# Covering the Helical Face of a YafQ Family Toxin with a Nanobody

## The surface to be covered

The binder lies across a largely helical face of its target, a YafQ family toxin from Levilactobacillus, and also reaches nearby strands. The target belongs to a type II toxin-antitoxin system. The binder is a nanobody, a single antibody domain that usually makes contact through three loops, CDR1, CDR2 and CDR3.

Every structure and every effect on binding described here is computed by a prediction model; none has been measured in a laboratory.

Target sequence: MTKIKIRQTRTFKRELKTLGKQHYPVSLIADCIQAIVTKDNAKKARIHDHALQGQWQGFREFHPARLQKHHGHYDGWIVIYQIDQSILTLTLVTTGSHDVLRIKKKSSF

Starting binder sequence: QVQLVESGGGLVQVGGSLRLSCVVSGSIENLFLIGWYRQAPGKRREMVADIFSDGGTSYAGSVKGRFTISRDNAKKTSYLQMNNVKPEDTGVYYCRLLDDGFYWGQGTQVTVSS

Predicted structure:
């Protein structure tokens, strides 16, 4: 199995810590990453793992809370990430609400 | 190869305390996310607590205020301090590492007796 290296930006680390303090189920991200790197298509579909367009071209997002049975309160919670196949690296870029896409620019990362 | 070994399980009385350890060995550097999971007989494995490389933690609602996860990066070890244990805490406790891949430990049994 080809190993993919997992990295995270400084911004992602800070945002995830904040969400954890706000009692978000942040551990679900580990399960989502496992699904992505092992190509578990059922779980990838469940979390709506998909490519972004426009100003976020080249990045992907997923909804971690969708692994839970009841995800309504946290359904707006997303993770934006990037895979670089040439260096076999998955980078966790930013996380938060859908406003992340509206406010942030990919050039900041 | 990367290996995770849990220890510290055993029999504990209701209201008692127990401390679990997970030692990570092998060629691995960042230890990005260490998690503790548990599985009771006939149930699905469930998250208990996790801890990021920067020290950020999260807990399942059923263990908040009773369990504390910690890590010692120099020893490549995570600890799960279980206080005020209840019968529903009975199960096999697993350590999981997410870093340059996914790694599970073999599990350690915790049995809460009344």
């Amino acid at each position: 199995m080809t190993k993919i290296k997992i990295r995270q930006t400084r911004t992602f680390k800070r945002e995830l810590k904040t969400l954890g303090k706000q009692h978000y189920p942040v551990s679900l991200i580990a399960d989502c990453i496992q699904a992505i790197v092992t190509k578990d298509n059922a779980k990838k579909a469940r979390i709506h793992d998909h490519a972004l367009q426009g100003q976020w071209q080249g990045f992907r997002e997923f909804h971690p809370a969708r692994l839970q049975k009841h995800h309504g309160h946290y359904d707006g919670w997303i993770v934006i990430y990037q895979i670089d196949q040439s260096i076999l690296t998955l980078t966790l870029v930013t996380t938060g609400s859908h406003d992340v896409l509206r406010i942030k620019k990919k050039s900041s990362f | 190869q990367v290996q995770l070994v849990e220890s510290g399980g055993g029999l504990v009385q209701v209201g008692g305390s127990l401390r679990l350890s997970c030692v990570v060995s092998g060629s691995i550097e960042n230890l990005f996310l260490i998690g503790w999971y548990r599985q009771a007989p006939g149930k699905r494995r469930e998250m208990v607590a996790d801890i990021f490389s920067d020290g950020g933690t999260s807990y399942a609602g059923s263990v908040k205020g009773r369990f504390t996860i910690s890590r010692d990066n120099a020893k490549k070890t995570s600890y799960l301090q279980m206080n005020n244990v209840k019968p529903e805490d009975t199960g096999v406790y697993y350590c999981r590492l997410l870093d340059d891949g996914f790694y599970w430990g073999q599990g350690t049994q915790v049995t809460v007796s009344s």

Numbering is sequential along each chain, not an antibody scheme. The target offers nonpolar side chains (L16, V26, A30, I33, V37) interspersed with charged ones (K13, K17, D31), while I6, Q8 and L92 lie on strands. In the starting binder, F32 of CDR1 rests on Q8, and F52 of CDR2 covers L16 and V26. CDR3 supplies R96, L98, F102 and Y103.

Each variant is built from the incumbent, the best design so far, and replaces it only by scoring above it.

## F52 over L16 and V26

The first variant carries F32P, F52W and Y103F, and its predicted affinity falls below the starting design's. The binder's F32 touches the target's Q8, F52 covers L16 and V26, and Y103 contacts and hydrogen-bonds K3. The model finds no reliable placement for the variant, so its new contacts cannot be read. One likely factor is that proline lacks the aromatic ring F32 lays on Q8.

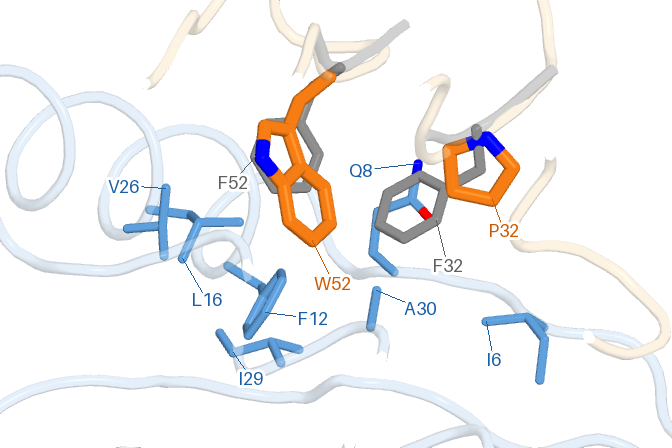
Binder substitutions F52W and F32P near target residues Q8, L16 and V26, with old side chains gray, new ones orange and target residues blue. Each close-up shows one of several predicted models, with close polar atoms joined by dashes; the text follows the consensus of the predictions, so the two can differ.

The next variant combines F52K with Y103Q. It scores below the incumbent, still the starting design. Both binder positions lose their aromatic rings, at L16 and V26 in one case and at K3 in the other, and again no dependable pose emerges. Lysine's positive charge probably suits nonpolar L16 and V26 poorly.

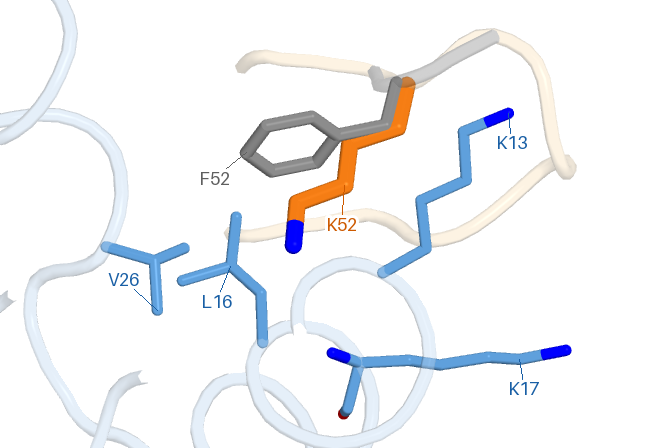
Binder substitution F52K beside target residues K13, L16, K17 and V26.

Now come F52M, D54Q and F102S together, a set predicted to impair binding. In the incumbent, D54 only grazes the target's K17, whereas F102 in CDR3 contacts I33, Q34 and V37. The variant's placement is uncertain. Serine is small and polar, so it probably gives I33 and V37 too little nonpolar cover, but the shared result cannot be pinned on it.

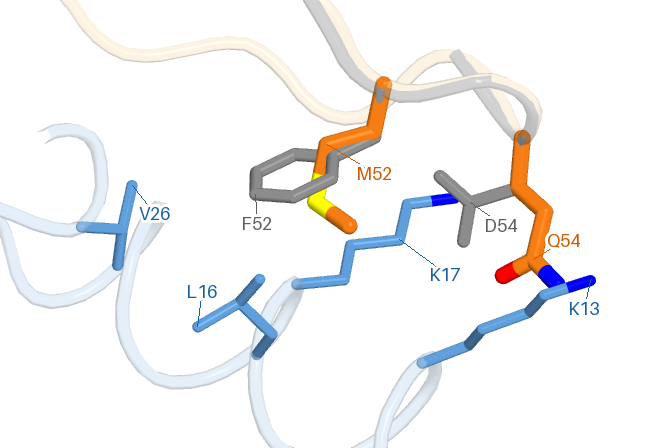
Binder substitutions F52M and D54Q near target residues K13, L16, K17 and V26.

## CDR3 over A30, I33 and V37

With L33V, S53D and L98Y, computed binding goes down. The binder's L98 sits against the target's I6, A30 and I33; L33 makes only slight contact with A30, and S53 has no steady partner. No trustworthy pose shows where the new side chains go. Tyrosine is larger than leucine and carries a polar hydroxyl, which may fit this nonpolar spot less well.

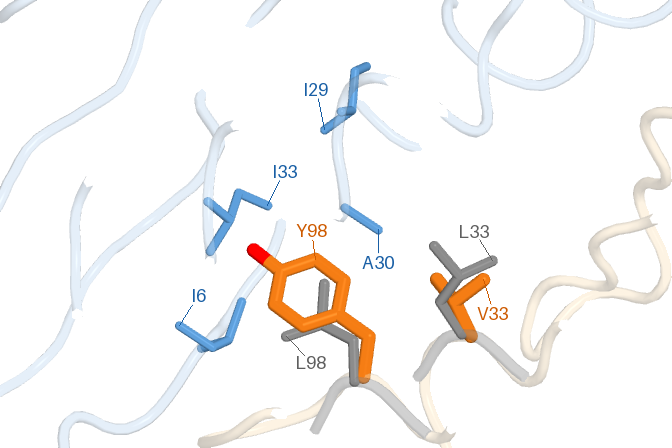
Binder substitutions L98Y and L33V near target residues I6, A30 and I33.

D99S, F102Q and Y103F form the next variant, which is expected to reduce affinity. D99 has only a light touch on the target's I6, while F102 covers I33, Q34 and V37 and Y103 engages K3. The new arrangement stays unresolved. Glutamine is polar, a doubtful substitute for phenylalanine beside I33 and V37.

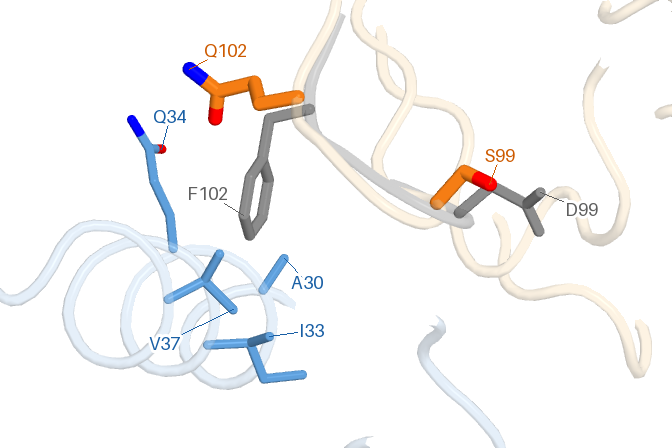
Binder substitutions F102Q and D99S near target residues A30, I33, Q34 and V37.

## CDR2 beside K17 and S27

Pairing F52W with D54K gives a variant that scores below the incumbent. F52 loses its phenylalanine at the target's L16 and V26, and D54 its negative charge near K17. The model cannot place the result with confidence. Lysine at 54 would bring a second positive charge towards K17, so repulsion is a reasonable suspect.

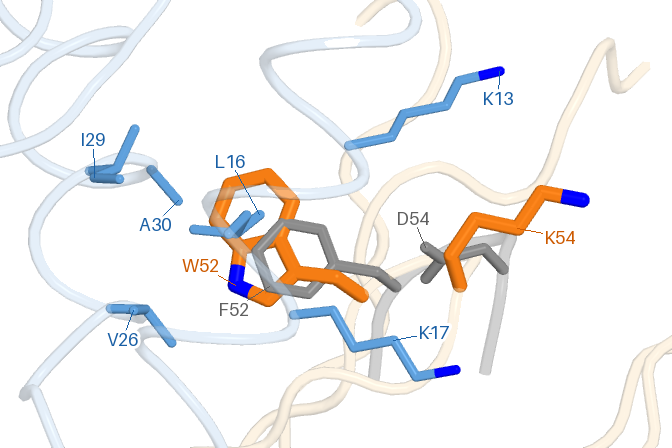
Binder substitutions F52W and D54K near target residues K13, L16, K17 and V26.

F32Y, D50R and S53L are tried together, and predicted affinity falls. The incumbent's D50 touches the target's S27 and hydrogen-bonds its backbone; F32 meets Q8, and S53 has no settled contact. No firm pose replaces these interactions. Arginine is longer than aspartate and opposite in charge, so the link to S27 is unlikely to survive unchanged.

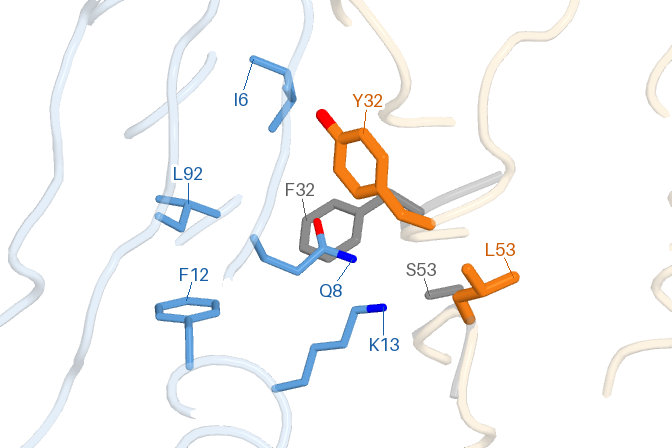
Binder substitutions F32Y and S53L near target residues I6, Q8, F12, K13 and L92.

## From K21 to Q34

G56V and F102V come next, and this variant is predicted to improve binding by a large margin. In CDR2, G56 has no steady contact, whereas V56 reaches the target's K21. In CDR3, V102 keeps I33 and Q34 but gives up V37, and the unchanged R96 gains a hydrogen bond to the backbone of S27. Valine is smaller than phenylalanine yet still nonpolar, which plausibly suits I33. The pair is not separated, so neither substitution earns sole credit. Both enter the new incumbent.

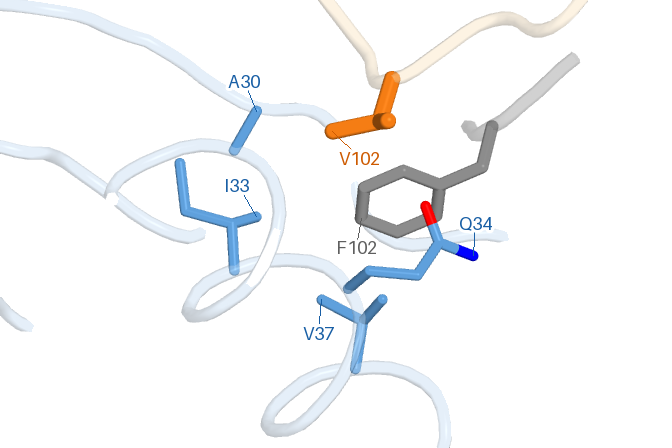
Binder substitution F102V near target residues A30, I33, Q34 and V37.

From that design, V56I, R96N and D100G are made together; the variant scores below the incumbent. I56 touches the target's G20 as well as K21, and L33, Y37 and R45 gain contacts, R45 through a salt bridge with D31. Against that, N96 loses the hydrogen bond to S27's backbone and most of its contact with A30. G100 loses a backbone-to-backbone hydrogen bond with I6, L98 leaves I33, and D99's backbone lets go of Q8. Asparagine is shorter than arginine and uncharged, a likely part of the loss.

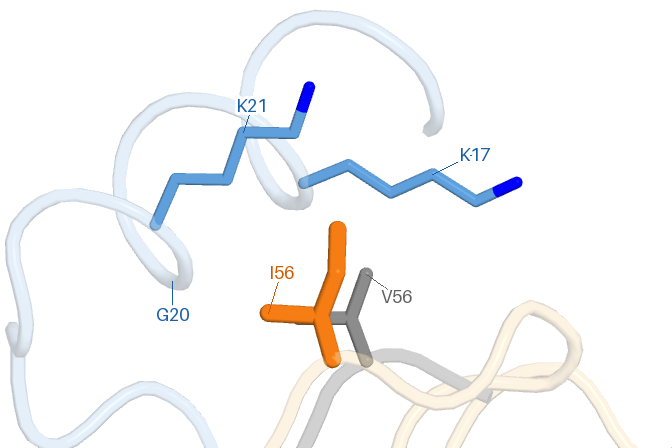
Binder substitution V56I near target residues K17, G20 and K21.

The following variant brings F52E, S53Q and R96Y, and computed binding goes down sharply. F52 had been covering the target's L16, K17 and V26, S53 lightly touching K17, and R96 holding S27's backbone and A30. The new pose is unreliable. Glutamate might attract K17, but its charge is probably unwelcome against L16 and V26.

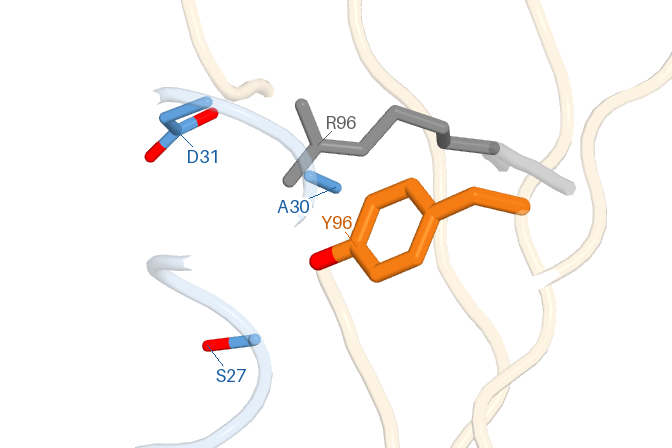
Binder substitution R96Y near target residues S27, A30 and D31.

## Around K17 and Q8

I34M, D54V and D100S leave predicted affinity essentially unchanged, so the incumbent stays. V54 gives up D54's salt bridge with the target's K17 but gains contact with K13 and L16. The binder also shifts: F32 moves from K13 and L16 to I6 and L92, F52 leaves K17, N30 hydrogen-bonds I6's backbone, and residue 100 trades its backbone-to-backbone bond with I6 for one with I4. M34, like I34, has no steady contact. New nonpolar contacts may offset the lost charge pairing.

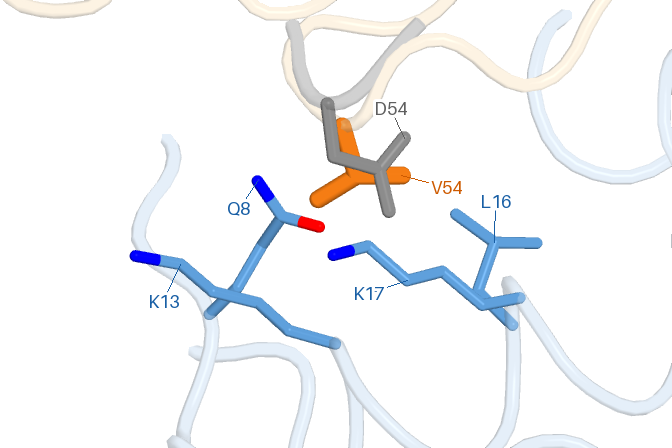
Binder substitution D54V near target residues Q8, K13, L16 and K17.

S53R, T57G and D99I together are expected to enhance affinity, a plain gain over the incumbent. I99 keeps the backbone hydrogen bond to the target's Q8 and adds contacts with Q8, L16, I29, I33 and L92. R53 and G57 have no steady contact. Elsewhere, R96 exchanges its bond to S27's backbone for one to Q34, L98 gains S27 and V102 gains V37, while F32 loses L16 and V56 loses K21. A nonpolar side chain in place of a charged one probably suits I99's mostly nonpolar surroundings, though the set is not dissected. All three substitutions join V56 and V102 in the new incumbent.

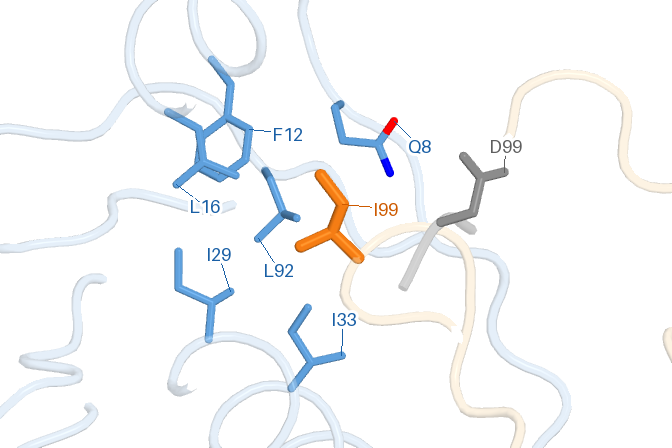
Binder substitution D99I near target residues Q8, L16, I29, I33 and L92.

## The CDR2 rim and the I6 strand

E29D, S58Y and D100T make up the next variant, whose predicted affinity falls a long way. Y58 gains contact with the target's G20 and K21, where S58 had none. Neither residue at 29 has a steady contact, T100 touches I6 and Q8 as lightly as D100 did, and I99 loses I33. These modest changes do not explain so large a drop.

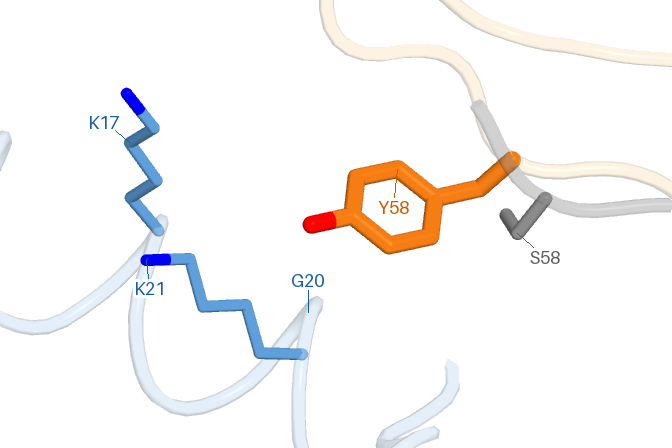
Binder substitution S58Y near target residues K17, G20 and K21.

L33I, D50E and D100L are also predicted to impair binding severely. All three original side chains make only light contact: L33 with the target's L16 and V26, D50 with V26 and S27, and D100 with I6 and Q8. The variant has no reliable pose, and such slight contacts leave the size of the loss unexplained.

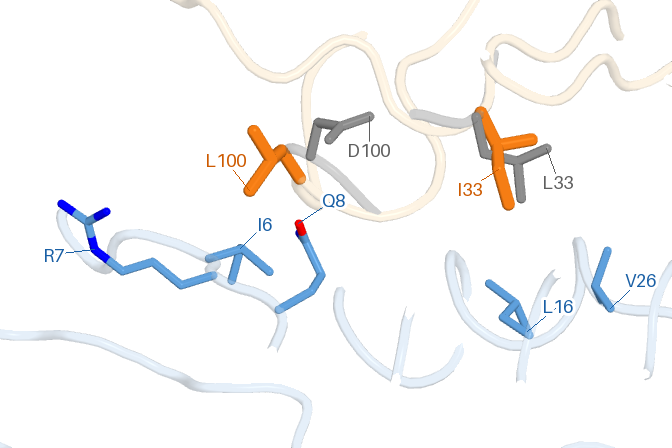
Binder substitutions L33I and D100L near target residues I6, Q8, L16 and V26.

In another variant, D54N, V56I and V102I arrive together, and it scores far below the incumbent. D54 has been forming a salt bridge with the target's K17, V56 lightly touching K17, and V102 contacting Q34 and V37. Asparagine cannot keep the salt bridge, but D54V held level without it, so that loss alone is a weak explanation. With no settled pose, the cause stays open.

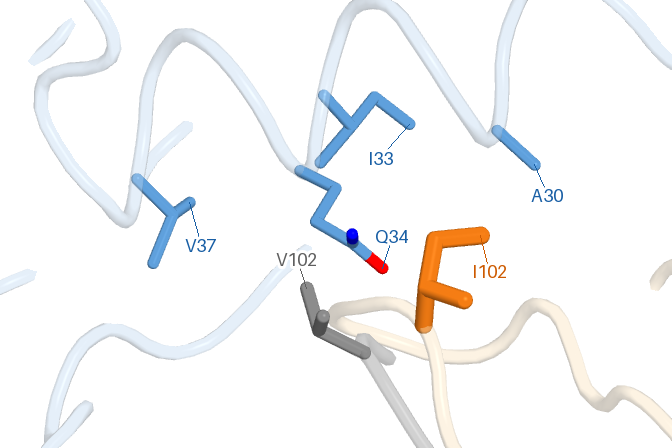
Binder substitution V102I near target residues A30, I33, Q34 and V37.

## From K13 to D31

F32W, F52Q and D54W are combined here, and computed binding drops heavily. The incumbent's F32 rests on the target's K13, F52 covers L16, K17 and G20, and D54 pairs with K17. None of the replacements can be placed confidently. Glutamine probably offers L16 a poorer nonpolar partner than phenylalanine does.

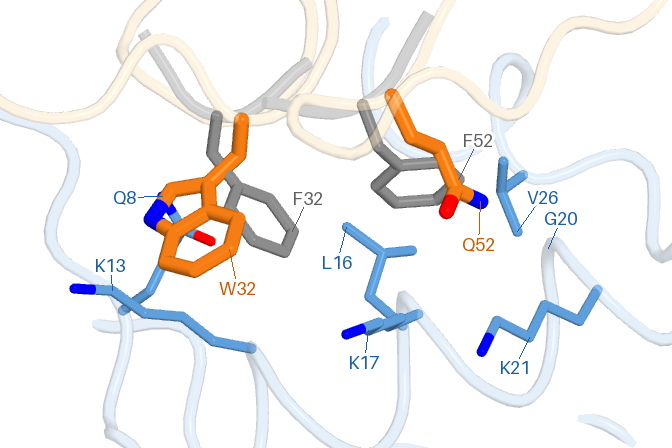
Binder substitutions F52Q and F32W near target residues K13, L16, K17 and G20.

With F32W, L33I and R96Y, the variant is expected to reduce affinity greatly. R96 contacts the target's A30, forms a salt bridge with D31 and hydrogen-bonds Q34; F32 sits on K13, and L33 only brushes L16 and V26. Again the pose is unresolved. Tyrosine lacks arginine's positive charge and so cannot maintain the salt bridge with D31, a probable contributor.

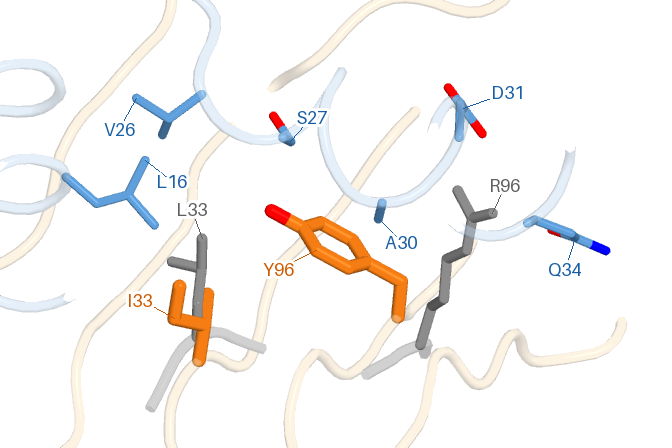
Binder substitutions R96Y and L33I near target residues L16, V26, A30, D31 and Q34.

The best design overall is therefore the incumbent carrying S53R, G56V, T57G, D99I and F102V, predicted to bind far better than the starting design.

Final binder sequence: QVQLVESGGGLVQVGGSLRLSCVVSGSIENLFLIGWYRQAPGKRREMVADIFRDGVGSYAGSVKGRFTISRDNAKKTSYLQMNNVKPEDTGVYYCRLLIDGVYWGQGTQVTVSS

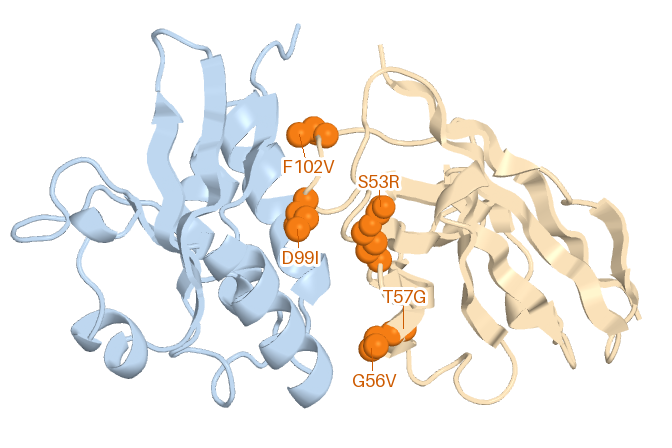
The whole final complex, with the target pale blue, the binder pale orange and the side chains that differ from the start shown as orange spheres.

## What this target wants from a binder

The predictions favor a nonpolar core with charged contacts around it. At binder position 52, they favor phenylalanine over L16, K17 and G20; tryptophan, methionine, lysine, glutamate and glutamine all appear in variants that score lower. Phenylalanine is also the safer choice at 32, since proline, tyrosine and tryptophan fare no better there.

In CDR3, the predictions favor arginine at 96, where it can meet A30, D31 and Q34, and leucine at 98 against S27 and A30. Isoleucine at 99 suits the surface formed by Q8, L16, I29, I33 and L92. At 102, valine beside Q34 and V37 looks best; serine, glutamine and even the closely related isoleucine belong to losing sets.

Aspartate at 54 pairs well with K17, and lysine there is best avoided. Yet valine appears in a variant that holds level, so the salt bridge may not be essential. An added contact is no guarantee either, as S58Y shows.

Because every variant combines substitutions, these are preferences rather than isolated effects. The roles of R53, V56 and G57 remain especially uncertain: in the final model, none has a substantial contact with the target.